# Edits to a nanobody against a YdhG-like protein

The starting design was a 120-residue nanobody directed at a YdhG-like domain-containing protein from Actinomycetota. All structures and outcomes described here were computed, and none was measured.

Target sequence, possibly a single domain: MWPPCLATRGWSCQNYVVAKNEVDAYLAGCPQPQRSTLQALRASIKKILPDAEETIYYGVPAYKVEGRGVAGFASFKKHCSYFPMSGSVLVQLPNELAAFVTTKGALQFPIDKPLSHILVKKLIKTRLAEIPSKGR

Starting nanobody: EVQLVESGGGVVQPGRSLRLSCAASGFTISDYFMHWVRQAPGKGLEWIGWILTEGEITYNPSLKSLVTISRDDSTNTLYLQMNSLRAEDTAIYYCARILGPEIDEESAYWGKGTLVTVSS

The predicted pose of the binder on its target:
Amino acid sequence: MWPPCLATRGWSCQNYVVAKNEVDAYLAGCPQPQRSTLQALRASIKKILPDAEETIYYGVPAYKVEGRGVAGFASFKKHCSYFPMSGSVLVQLPNELAAFVTTKGALQFPIDKPLSHILVKKLIKTRLAEIPSKGR
Amino acid sequence: EVQLVESGGGVVQPGRSLRLSCAASGFTISDYFMHWVRQAPGKGLEWIGWILTEGEITYNPSLKSLVTISRDDSTNTLYLQMNSLRAEDTAIYYCARILGPEIDEESAYWGKGTLVTVSS
């Protein structure tokens, strides 16, 4: 089952059933130093979102809260990327992100310099503030 | 208005190569996540890969050896190069602008598709 999109109902979000954590497999396939750098980012995300569903979404690690994407990341040859899962998170943090290359949907960082825990926390909290909560 | 127009499909013999194009208008493709997706007759949609704003690319692992995604920012055009085509690659091929890993249906745009038929 391919193009996962929970929102469209005609899609499956997961292509494979894996006996072990799919994000572990993704990271094991990353070259160094990206692997260590993204392991640090994963640790930050899991500390901030201990109950989030951790999965692979369109080929990259992603974190979901109540069915909504909150954070994700990827390893590339010349950089790593953080995905805020919305086009409006990064534009809300211009001072914090002034030293980074960004688009609306992706924050680039060096393959060997993890994002600080404080910055990851701001990114996630900004995203969580966008997500409507039933009953909140 | 946002438009995506795929082209380059047709009938090809097995083992040949084909390059599909997706001409975008109404937006700059380098500002968005751009995807290729295909649908074989009687099958569900199969994700091929995406390309990000600075040329970062991720492929479906099962197709990675067969396809190459590229983008020409000067012509606002997305490409899919397919090699060593087989009958099972017969499908309608779509390009799509989808906001990241979480697809917001309100922001998703799809082309009409281009048919590729691989037949001996």

Numbering runs sequentially along each chain, without an antibody scheme. The binder's His35, Trp47 and Trp50 gathered around target Tyr58, a loop residue whose backbone also formed a hydrogen bond with Trp50. CDR2 lay against target Phe76 and Phe83 and hydrogen-bonded to target His79 and Gln108. In CDR3, Pro101 rested on target Tyr57 and Met85, and Glu102 formed a salt bridge with target Arg127. Each round edited the incumbent, the best design up to that point.

1. The complex bearing Gly100Asp was likely looser than that of the starting design, which remained the incumbent. This CDR3 glycine had no steady target contact, and the variant could not be placed reliably, so contacts did not explain the result.

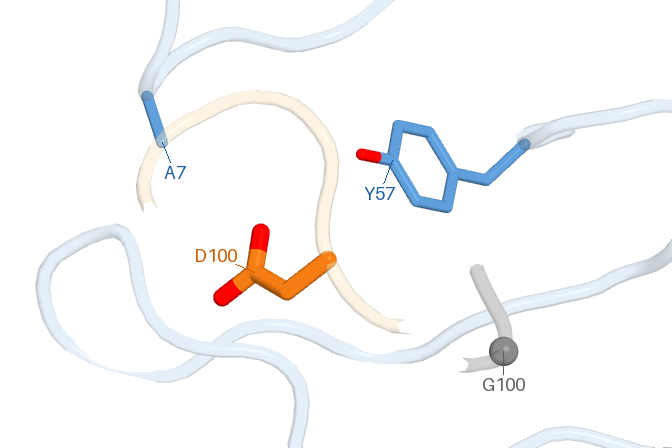
Gly100Asp, laid onto the earlier pose, with the old residue gray, the new one orange, and target Ala7 and Tyr57 blue. Here and below, any dashes link polar atoms that lie close in one sampled model; a bond that most other predictions lack is treated as absent in the text.

2. After Thr58Ile, predicted affinity was higher, and the edit was kept. The CDR2 threonine had rested on target Gly59, whereas the isoleucine met target Phe76 in a shifted pose. A larger, nonpolar side chain probably suited that ring. Elsewhere, binder Glu54 gained a hydrogen bond to target His79, binder Glu56 lost one to target Gln108, and binder Pro101 left target Tyr57.

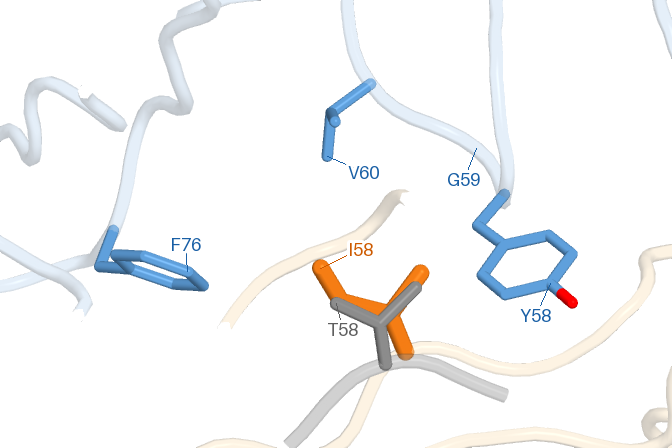
Thr58Ile with target Tyr58, Gly59, Val60 and Phe76.

3. Ile103Gln registered as about level in predicted affinity and was not kept. The CDR3 isoleucine had only grazed target Tyr57, and the glutamine lay against target Met85 as the pose moved. The new contact brought no evident advantage.

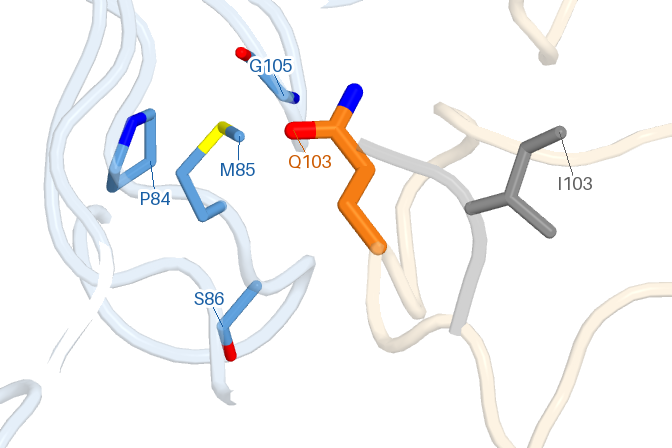
Ile103Gln with target Pro84, Met85, Ser86 and Gly105, the old binder laid onto the new pose.

4. Next to the incumbent, the Leu52Val variant was predicted to bind about equally well. Leucine in CDR2 had sat against target Phe76 and Phe83, which the shorter valine scarcely reached. The pose shifted, and the thinner packing apparently cost little. Leucine stayed.

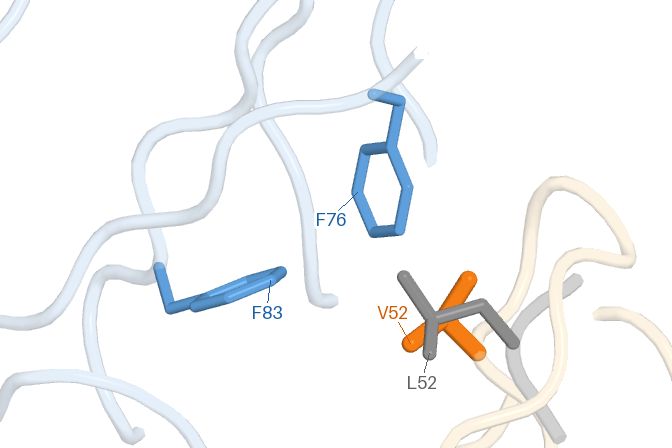
Leu52Val with target Phe76 and Phe83.

5. Gly100Asp/Pro101Asn was tried, and modelled binding rose sharply; both edits were carried forward. In a new pose, binder Asp100 made a backbone-to-backbone hydrogen bond with target Gly87, where glycine had held nothing steadily. Binder Pro101 had brushed target Met85, and asparagine extended that light touch to target Ser86 and Gly87. Removing the proline ring may have let CDR3 align with this target loop. However, Pro101Asn was never tried alone, and Gly100Asp alone had fared worse in the starting design, so the credit belonged to the pair.

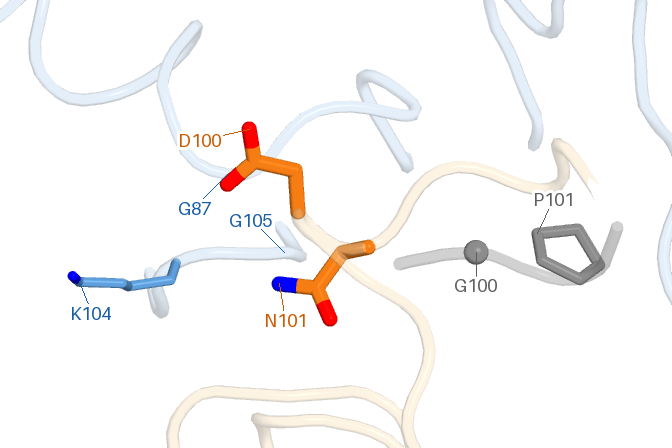
Gly100Asp/Pro101Asn with target Gly87, Lys104 and Gly105, the old binder laid onto the new pose.

6. With Glu105Leu, the complex was likely tighter than the incumbent's, and the edit was adopted. The CDR3 glutamate had lain against target Trp2. As the pose shifted, leucine joined the residues around target Tyr58. A nonpolar side chain can cover an aromatic ring without the cost of stripping water from a charge, which plausibly helped here.

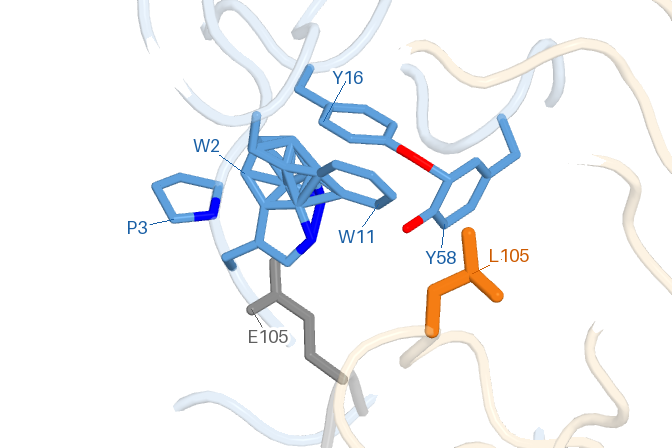
Glu105Leu with target Trp2, Pro3, Trp11, Tyr16 and Tyr58.

7. After Asn101Gln, computed affinity was lower, and asparagine stayed. It had touched target Gly105 and shared a backbone-to-backbone hydrogen bond with target Ser86. Glutamine, one methylene longer, spread over target Ser86, Gly87, Lys104 and Gly105 and bonded to the Gly87 backbone instead. Binder Glu54 also lost a hydrogen bond to target Gln108. The wider contact seemingly did not repay the bonds given up.

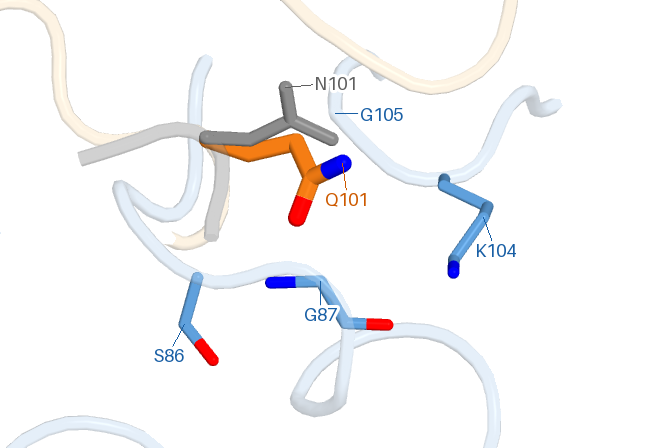
Asn101Gln with target Ser86, Gly87, Lys104 and Gly105.

8. Glu54Tyr registered a large fall in predicted affinity and was discarded. The CDR2 glutamate had hydrogen-bonded to target His79, Ser81 and Gln108. Tyrosine lay along target Val101, Thr102, Thr103 and Gln108 without those bonds, and binder Thr53 lost its bond to the backbone of target Gly105. A compact carboxylate can accept hydrogen bonds from several partners, and added packing, here and elsewhere, was apparently a poor substitute.

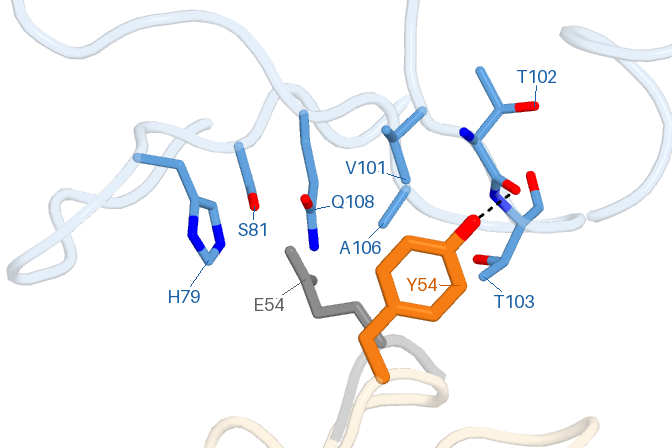
Glu54Tyr with target His79, Ser81, Val101, Thr103 and Gln108 among the residues drawn.

9. Compared with the incumbent, Thr53Arg/Glu102Arg was expected to bind far worse, and neither edit was kept. In CDR2, Thr53 had hydrogen-bonded to target Thr103 and the Gly105 backbone, while its replacement merely leaned on target Thr103 and Gln108. In CDR3, Glu102 had formed salt bridges with target Arg68 and Arg127, while its replacement met target Met85 in an altered pose. Reversing a charge beside two arginines was probably costly, but both edits removed polar bonds and their shares could not be separated.

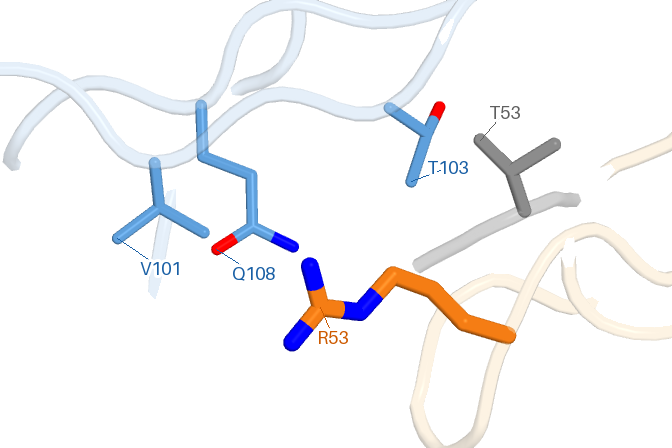
Thr53Arg with target Val101, Thr103 and Gln108, the old binder laid onto the new pose.

10. When Leu105Pro was tried, modelled binding dropped steeply, so leucine remained. It had covered target Tyr58, whereas proline found no lasting partner. The pose shifted, and new contacts with target Gly59 and Val60 did not compensate. Besides giving up the ring contact, proline may have constrained the CDR3 backbone unfavorably.

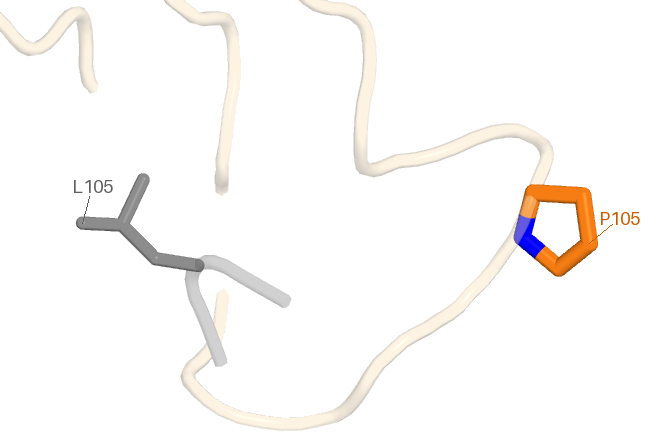
Leu105Pro, the old binder laid onto the new pose, with no target residue close enough to draw.

11. The complex bearing Glu102Phe was likely far looser than the incumbent's, and the edit was rejected. The salt bridges to target Arg68 and Arg127 gave way to contact with target Met85, the pose moved, and binder Asn101 left target Gly105. This single edit introduced no positive charge, which suggested that losing the acid was damaging even without added repulsion.

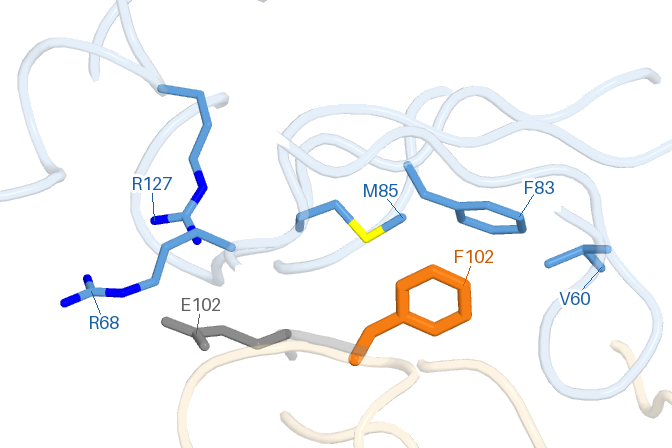
Glu102Phe with target Val60, Arg68, Phe83, Met85 and Arg127.

12. After His35Ala, predicted affinity was lower, and the incumbent stood. The CDR1 histidine had rested against target Tyr58, while alanine made no steady contact. Removing the ring probably left a gap beside the tyrosine, which new contacts with target Phe83, Gly59 and Ala106 did not offset. Binder Trp50 also parted from target Val60.

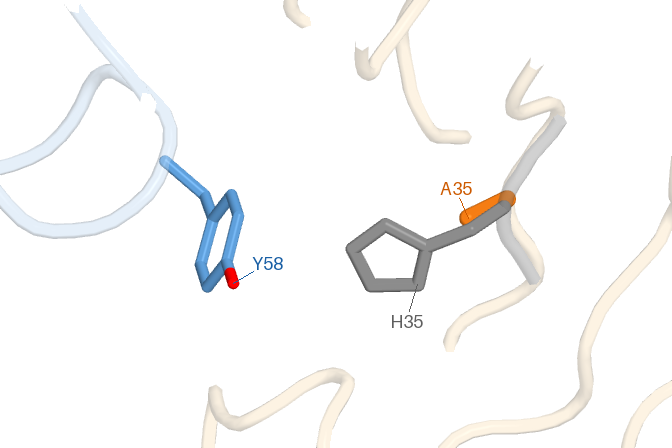
His35Ala with target Tyr58.

13. His35Phe registered a rise in predicted affinity and entered the incumbent. Like histidine, phenylalanine lay against target Tyr58, but with a larger, less polar ring. The pose adjusted, bringing binder Glu102 onto target Met85 and binder Ile103 onto target Phe83, while binder Glu54 lost its bond to target Gln108. The order of alanine, histidine and phenylalanine suggested that fuller nonpolar cover suited this site.

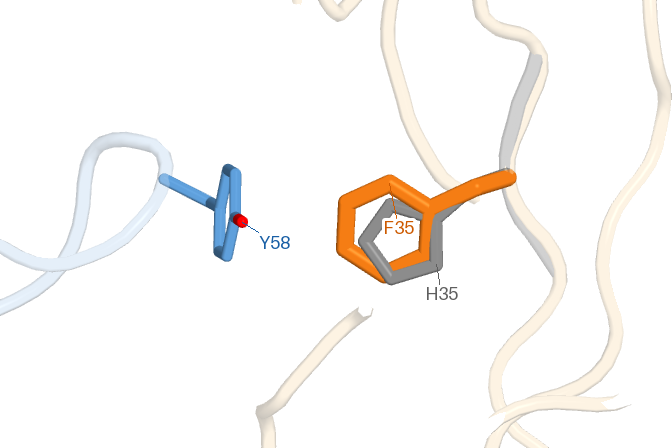
His35Phe with target Tyr58.

14. Next to the incumbent, the Glu56Ala variant was modelled as binding about as well, and glutamate stayed. This CDR2 residue had touched target Phe76 and His79. Alanine kept the first contact, and binder Glu54 took up packing against His79. Unlike the glutamates at binder positions 54 and 102, this one seemed dispensable.

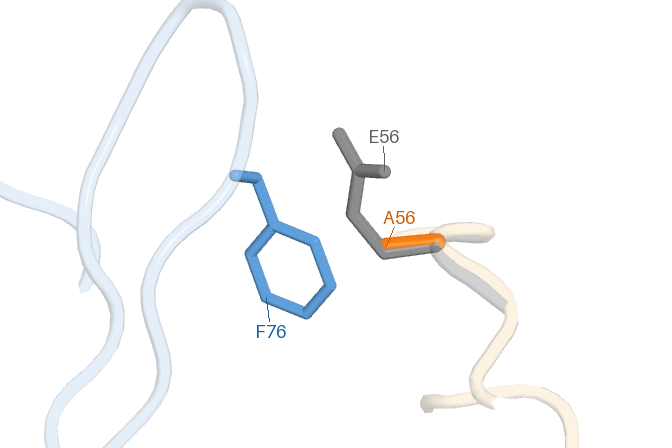
Glu56Ala with target Phe76, the old binder laid onto the new pose.

15. Glu56Trp/Leu105Trp was tried, and computed binding fell sharply; the pair was dropped. Binder Trp56 still met target Phe76 and His79, and binder Trp105 still met target Tyr58, even adding a hydrogen bond. Yet the pose shifted, binder Asp31 left target Lys104, and binder Thr53 lost its hold on target Gly105. The added bulk may have displaced the binder, though neither tryptophan could be blamed individually.

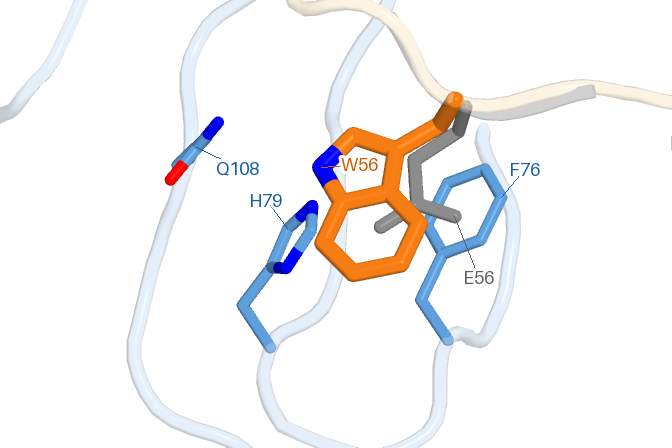
Glu56Trp with target Phe76, His79 and Gln108.

16. With Phe33Ile, the complex was likely looser than the incumbent's, and phenylalanine was retained. Its ring in CDR1 had lain on target Gly105, whereas isoleucine made no stable contact. Glycine leaves its backbone exposed, and a flat ring probably covered it better than a shorter, branched chain could. Contacts gained by binder Glu54 and Ile58 did not make up the difference.

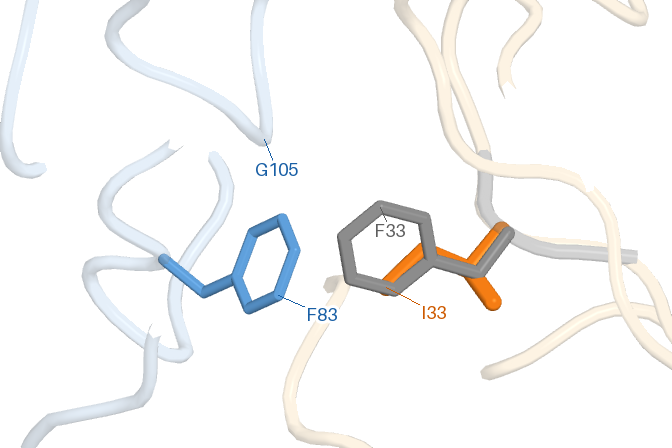
Phe33Ile with target Phe83 and Gly105.

The best design overall came from round 13 and carried His35Phe/Thr58Ile/Gly100Asp/Pro101Asn/Glu105Leu. It was predicted to bind far better than the start, with a confidently modelled interface.

Final nanobody: EVQLVESGGGVVQPGRSLRLSCAASGFTISDYFMFWVRQAPGKGLEWIGWILTEGEIIYNPSLKSLVTISRDDSTNTLYLQMNSLRAEDTAIYYCARILDNEIDLESAYWGKGTLVTVSS

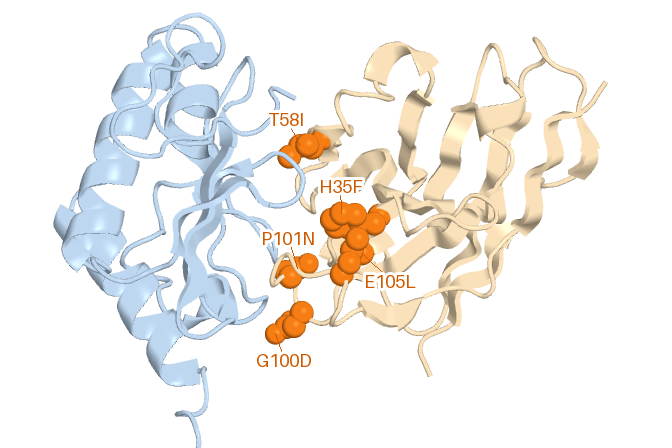
The final complex, with the target pale blue, the binder pale orange, and side chains that differ from the start as orange spheres.

The predictions favored nonpolar cover for the target's aromatic residues. Target Tyr58 was surrounded by binder Phe35, Trp47, Trp50, Ile103 and Leu105, with phenylalanine at 35 and leucine at 105 the best of the choices tried. Binder Ile58 suited target Phe76, and a ring at binder position 33 suited target Gly105.

They also favored specific polar partners: binder Glu102 for target Arg68 and Arg127, and binder Glu54 for target His79 and Ser81. The binder's Asp100 and Asn101 were favored together beside target Gly87. Binder Thr53 bonded to target Thr103 and Gly105, although it was never edited alone.

They disfavored replacing either key glutamate with an aromatic residue, removing the rings at binder positions 33 or 35, lengthening Asn101, and placing proline at 105. The paired arginines and paired tryptophans also fared badly. Binder positions 52 and 56 tolerated smaller side chains, and extra packing gave no predicted benefit where it replaced the salt bridges or the hydrogen-bond network of Glu54.